# Shaping a nanobody against ribosomal protein uS8

The starting design was a 120-residue nanobody that lay across several surface loops of its target, small ribosomal subunit protein uS8, using all three CDRs and part of its framework. All structures and binding effects described here were predicted by computation, not measured.

Target sequence: MLNDPLADALSIIKNAEIRGIHKCIIRPSSKLIGGVLTLLKEKGYLGNFEFVEDGKAGIYQVELLGSINNCGVIKPRYPIKLKEMDKWEARYLPARDFGLLILTTTDGIIAHDEARKKGIGGKLLAYVY

Starting nanobody: QGQLVESGGGLVQPGGSLRLSCADAGSTIGTSWSGWYRQAPGKERELVARINKGGFPHYADFVKGRFTISRDNAKSTLYLQMNSLKPEDTAMYYCAKLVPRPGEMPPVYWGQGTRVTVSA

The predicted pose of the binder on its target:
């Protein structure tokens, strides 16, 4: 029984990183989870990942780099304005820009540093550091 | 957790180069997040560059390819190579590290800073 597939995905990744495992499987796939994984790869937190058909919604096979200290979802998905970004960063990250707040925005799933550059807010999804 | 000590700052002309070093007596820099921040007079401290636990760098936009962060895990030392320095790079530069604490928000450890001055 899955209440939050993104929360489950990040929990699997976090636990695998703690154990030093180099590969994990995320089930099921989704556009939201795929977007988060793409961002984490671009920011150097994850290696490559691959979509694999399983006769259902599909899965991701994810390469782990040992680069994640902690990650998790933020609930509820607070709508935030640009001017509030510093408050949320201080709450979830150990220092300014020392990790990622992940947002869903009109420009897609992006990190808080990109959101600042674009001058936009969004809804908080997750943190990673 | 150890003490972070920065060195390598100084006075340099525009276009010049400096290499900052951060020695970590606690020897945890290779197993943690670490990075360089700077603070100019009258401004807030801002990220310059960080390197994650797996060695992947991230740079602030103002760096624009001029700086390179690296570390030597055997020496427990973090470096910042700064090239093509501009007057706006003048600031106190601080080394920082994060030491993981399971289940908790880990504190960030800061060095004392090293001054970089870029002027004609």

Residues are numbered sequentially along each chain, not by an antibody scheme. CDR2 sat against the target's Gly44, Tyr45, Gly66 and Ser67, while CDR3 covered Tyr92 to Pro94 and Tyr129. CDR1 and CDR3 met at target Phe98. From the framework, Tyr37 and Leu47 reached target Arg96 and Asp97, and Asp61 formed a salt bridge with target Lys117.

Each mutant was made from, and compared with, the best design so far, called the parent.

## CDR1 and target Phe98

W33F trimmed the tryptophan resting on target Phe98. Predicted affinity stayed about the same, and the parent was kept. The smaller ring touched target Asn69 instead, perhaps trading one contact for a comparable one.

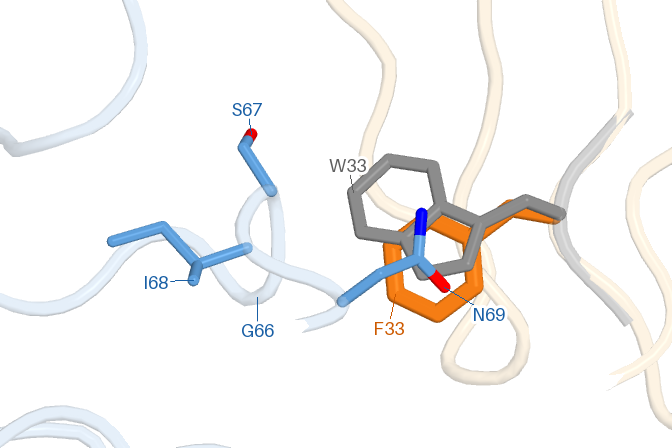
W33F near target Ser67 and Asn69, with the old side chain overlaid in gray, the new one in orange and target residues in blue. The close-ups each come from a single predicted structure, whose polar contacts are dashed; a bond that most other predictions lack is treated as absent in the text.

W33D replaced the same ring on Phe98 with a short acid. This was expected to enhance affinity greatly, and the mutant became the parent. Asp33 still touched Phe98, while binder Lys53 gained a hydrogen bond to target Asn69 and binder Met105 reached target Tyr129. The negative charge may have helped position Lys53.

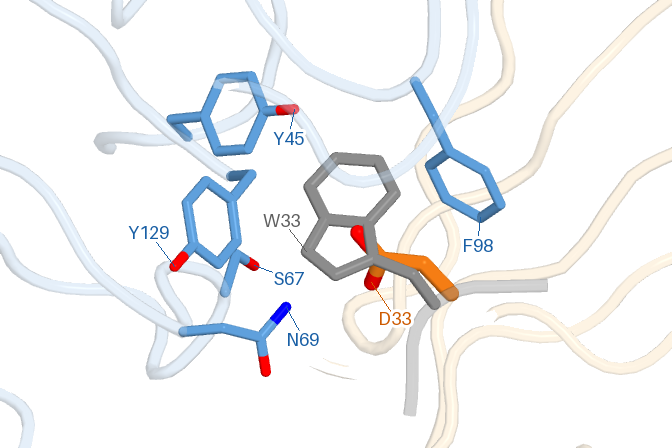
W33D with target Tyr45, Asn69 and Phe98.

## The flanking loops, CDR2 and CDR3

R50K+K53S altered Arg50, which bonded to the backbone of target Asp97 and leaned on Phe98, and Lys53, which touched target Ser67 and bonded to Asn69. The pair was expected to reduce affinity sharply. No reliable binding arrangement emerged, so neither change could be singled out.

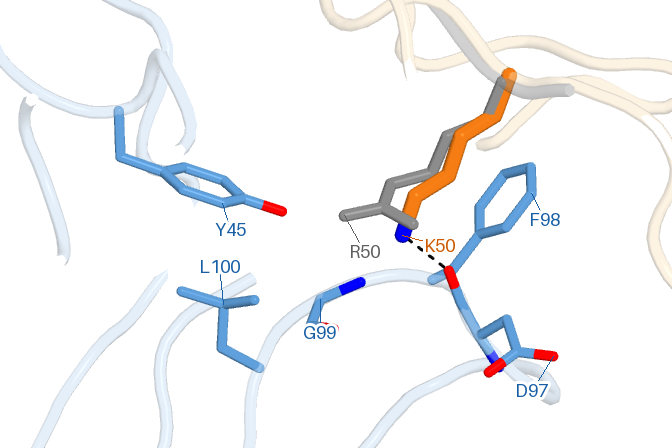
R50K with target Tyr45, Asp97 and Phe98.

P106R exchanged the CDR3 proline lying against target Tyr129 for arginine. Reduced affinity was expected. The nanobody sat differently and Arg106 found no lasting partner, suggesting that the rigid proline had helped shape the loop.

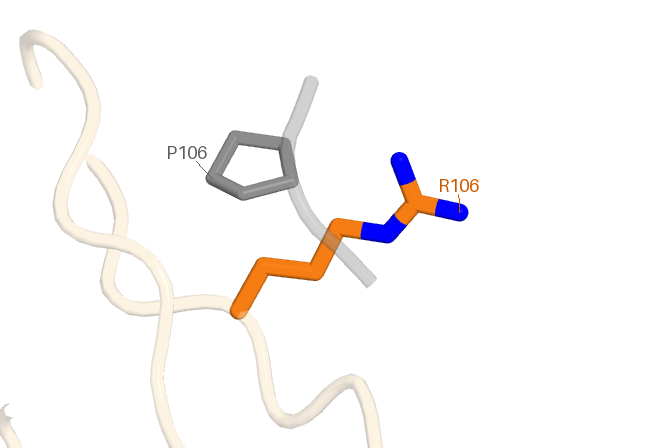
P106R, with the old binder overlaid on the new pose and no target residue close enough to draw.

K53D reversed the charge of the lysine beside target Ser67 and Asn69, and was expected to reduce affinity greatly. Asp53 made no stable contact, and binder Asn52 lost its bond to the backbone of target Gly44. Aspartate was probably too short, and may also have been repelled by binder Asp33.

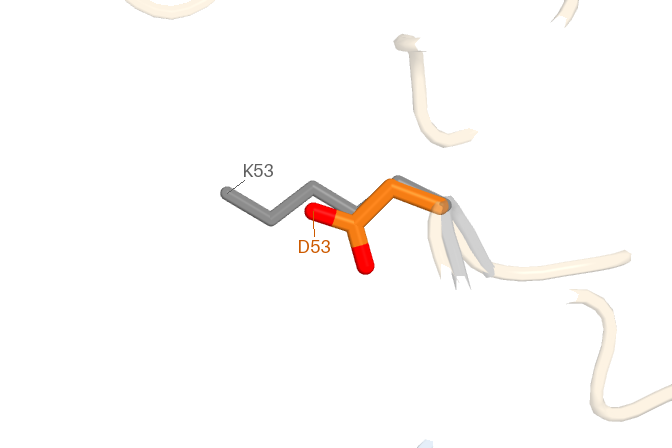
K53D, with the old binder overlaid on the new pose and no target residue within drawing range.

N52H+F56T changed the asparagine bonded to target Gly44 and the phenylalanine covering target Lys43 and Gly44. Together they were expected to reduce affinity. His52 and Thr56 bonded to the target backbone at Gly66 and Leu65, respectively, but the framework let go of target Arg96 and Asp97. The new bonds seemed to come at the cost of the wider fit.

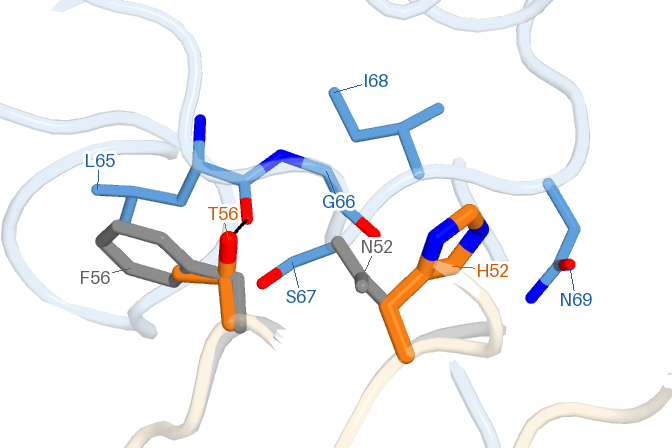
N52H+F56T near target Leu65, Gly66 and Ser67, with the old binder overlaid.

K53L put a hydrophobic side chain where lysine met target Ser67 and Asn69. The expected effect was reduced affinity. Leucine stayed against Ser67 but could not hydrogen-bond to Asn69, which pointed to a role for lysine's amino group.

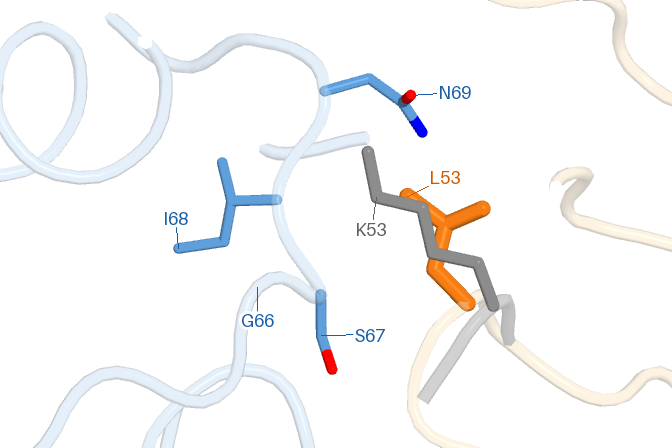
K53L beside target Ser67 and Asn69.

S34P+F56M replaced a serine that grazed target Phe98 and the ring over target Lys43 and Gly44. This mutant was expected to reduce affinity. Pro34 had no consistent contact, Met56 only brushed target Leu65, and bonds to target Arg96 and Asn69 disappeared. Either a constrained backbone or the missing ring could have been responsible.

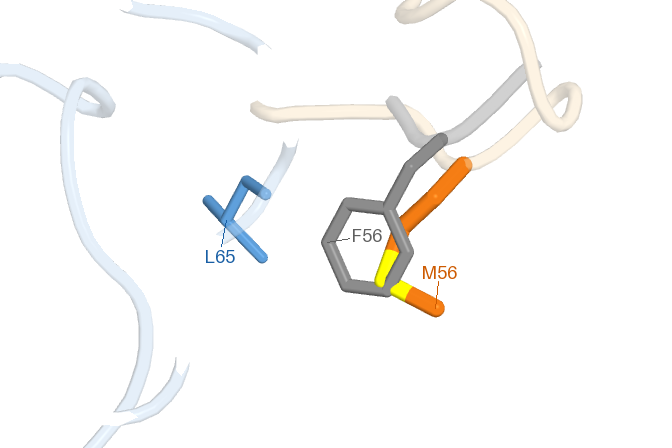
F56M near target Leu65, with the old binder overlaid.

F56Q changed only that ring on Lys43 and Gly44, and was expected to reduce affinity. Gln56 kept just the Gly44 contact, and binder Asp61 no longer nestled against target Lys117. A broad aromatic face probably covered this loop better than a flexible chain.

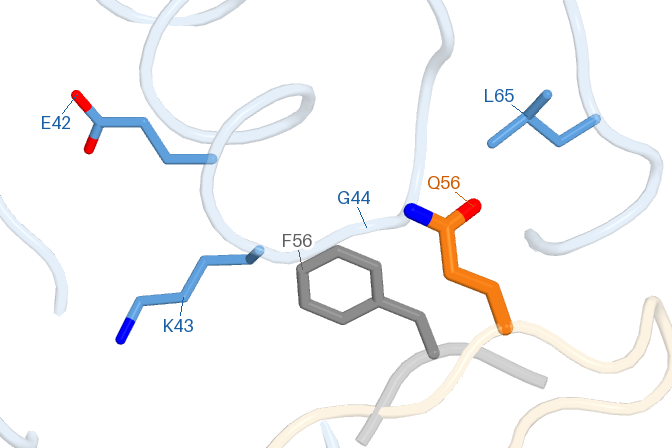
F56Q with target Lys43 and Gly44.

R50I+F56E removed both the arginine at target Asp97 and Phe98 and the ring at target Lys43 and Gly44. A large reduction in affinity was expected, and the nanobody could not be placed with confidence. Losing hydrogen bonding and aromatic packing together may have left CDR2 too little to hold on with.

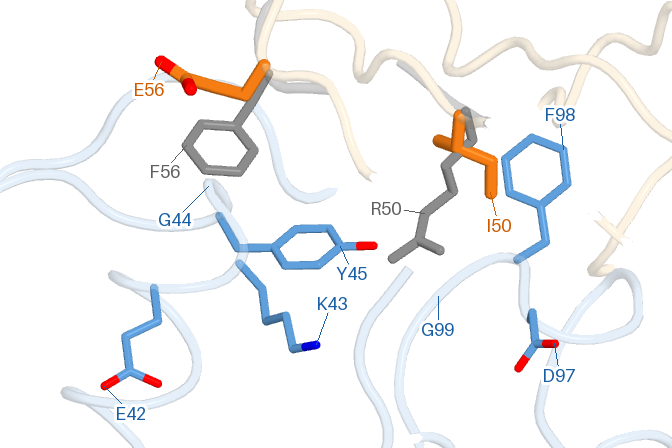
R50I+F56E laid onto the earlier pose, near target Lys43, Gly44, Asp97 and Phe98.

## Around target Pro94 and Gly44

S34A+M105E altered the serine at the edge of target Phe98 and the methionine spanning target Tyr92, Leu93, Pro94 and Tyr129. Affinity was expected to remain much the same, so the parent stayed. Ala34 still skimmed Phe98, while Glu105 merely grazed Tyr129. The contacts did not explain why losing so much packing cost so little.

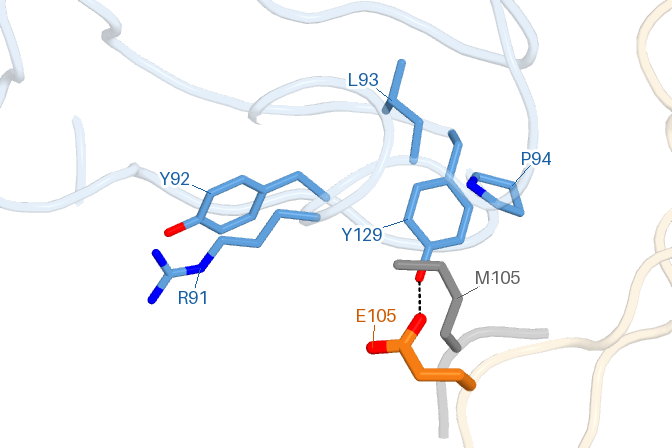
M105E with target Tyr92, Leu93, Pro94 and Tyr129.

S34A+V108Y paired the same serine change with replacement of the valine against target Pro94 and Phe98. It was expected to reduce affinity severely, and no dependable pose was found. Since Ala34 had been tolerated in the previous mutant, the likelier cause was tyrosine crowding a space suited to valine.

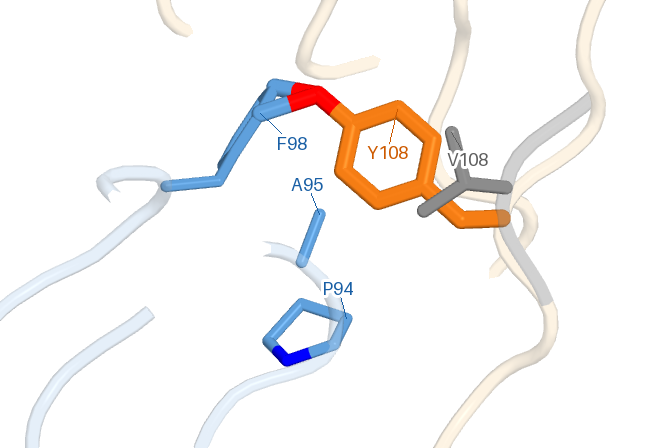
V108Y with target Pro94, Ala95 and Phe98.

N52L+M105R replaced the asparagine bonded to target Gly44 and the methionine along target Tyr92 to Pro94 and Tyr129. Greatly enhanced affinity was expected, and both changes joined W33D in the new parent. Leu52 settled on target Gly44 and Tyr45, and binder His58 gained a bond to the backbone of target Lys43. Arg105 still lay along Leu93 and Pro94 while bonding to the backbone of target Ala90 and Arg91.

Leucine plausibly suited the tyrosine's ring, and arginine the carbonyl oxygens exposed at the end of a helix. Because the changes arrived together, neither could take sole credit.

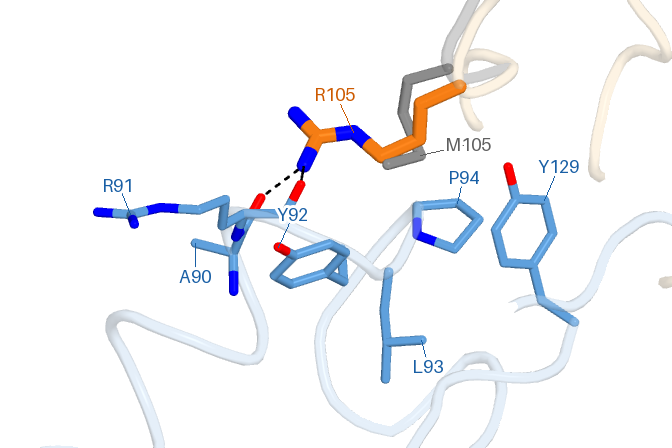
M105R with target Ala90, Arg91, Leu93 and Pro94.

## Between target Tyr45 and Asn69

R50Y+L98V changed Arg50, now bonded to target Tyr45 and touching Phe98, and Leu98, which contacted target Asn69, Pro94 and Phe98. The combination was expected to reduce affinity. Tyr50 kept Phe98 but bonded to the backbone of target Gly99 instead of Tyr45, and Val98 no longer reached Asn69. Either loss might have mattered.

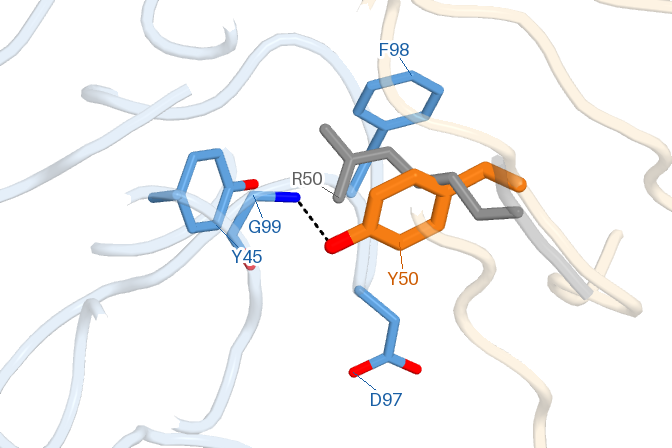
R50Y with target Tyr45, Phe98 and Gly99.

L52D put an acid in place of the leucine on target Gly44 and Tyr45. It was expected to reduce affinity steeply. Asp52 bonded to target Ser67, and CDR2 gained bonds to the target backbone at Gly66 and Ile68, but lost its bond to Asn69 and its packing on Lys43. The added polar contacts apparently could not repay those losses and that of the hydrophobic cover.

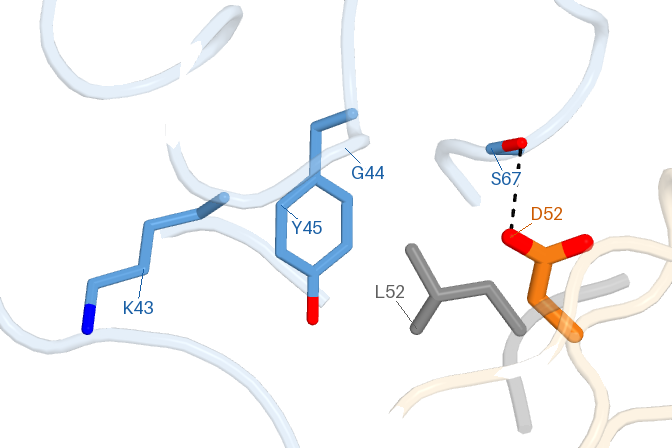
L52D with target Gly44, Tyr45 and Ser67.

K53T+H58P replaced the lysine at target Ser67 and Asn69 and the histidine that bonded to target Lys43 and touched Tyr45. Strongly reduced affinity was expected, with no convincing placement on the target. Threonine's short reach and proline's restricted backbone were both plausible causes.

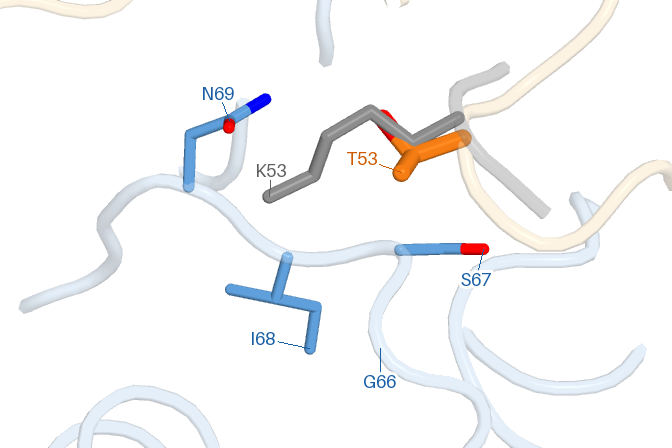
K53T near target Ser67 and Asn69.

## CDR1 and the CDR3 tip

D33T removed the charge from Asp33, which in this parent bonded to target Asn69 and touched Phe98. The change was expected to reduce affinity. Thr33 kept only the Phe98 contact, and binder Arg50 moved from target Tyr45 and Phe98 to the backbone of Asp97. This suggested that the carboxylate, beyond being small, helped organize its neighbours.

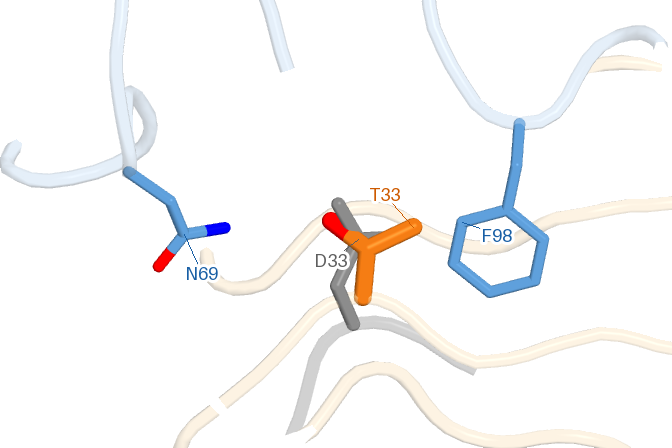
D33T with target Asn69 and Phe98.

D33N+R105E neutralized that aspartate and reversed the charge of the arginine bonded to target Ala90 and Arg91. A reduction in affinity was expected. Asn33 bonded to the backbone of target Ser67 instead of Asn69, and binder Arg50 again left Tyr45 and Phe98. Glu105, unable to donate hydrogen bonds to carbonyls, only brushed target Tyr129. Both changes may have contributed.

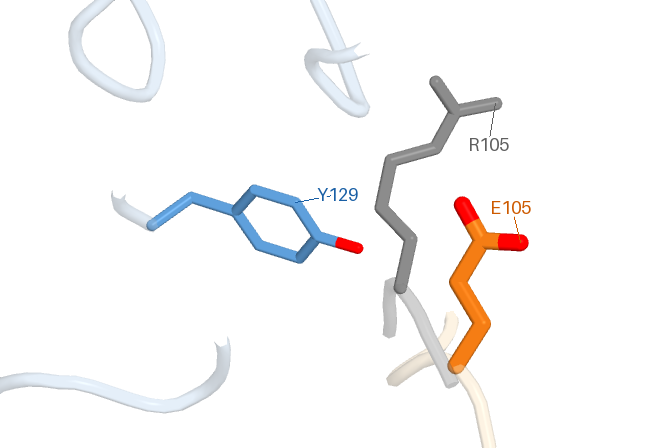
R105E near target Tyr129, with the old binder overlaid.

## The whole interface

The best design was W33D+N52L+M105R. It was expected to enhance affinity greatly over the start, and its interface was modelled with confidence.

Final nanobody: QGQLVESGGGLVQPGGSLRLSCADAGSTIGTSDSGWYRQAPGKERELVARILKGGFPHYADFVKGRFTISRDNAKSTLYLQMNSLKPEDTAMYYCAKLVPRPGERPPVYWGQGTRVTVSA

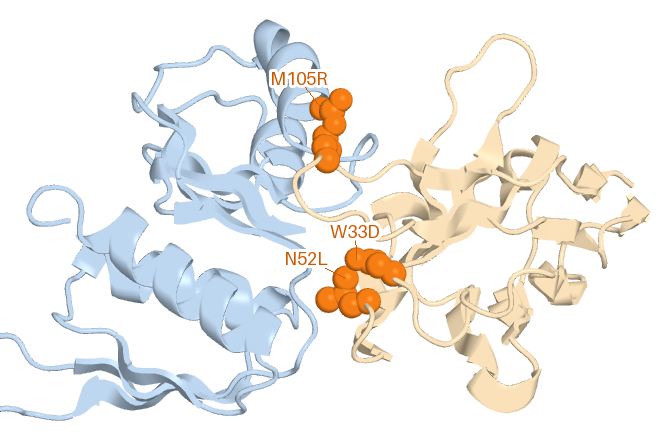
The final complex, with the target in pale blue, the binder in pale orange and the side chains from W33D+N52L+M105R as orange spheres.

The predictions favored a binder with a polar centre: aspartate at 33 and lysine at 53 bonding to target Asn69, and arginine at 50 spanning target Tyr45 and Phe98. Over the target's Lys43 to Tyr45 they preferred hydrophobic cover, with leucine at 52 and an aromatic ring at 56, alongside a hydrogen bond from binder His58. In CDR3 they favored proline at 106 and compact hydrophobic residues at 98 and 108 around target Pro94, with arginine at 105 reaching the helix end. The evidence for positions 50, 58, 98, 105 and 108 came only from paired changes.

The models argued against acids at 52 or 53, shortening Lys53, giving up the ring at 56 and, probably, adding bulk at 108. They also favored keeping the framework against target Arg96, Asp97 and Lys117, since new hydrogen bonds in CDR2 brought no predicted gain when established contacts were lost along the way.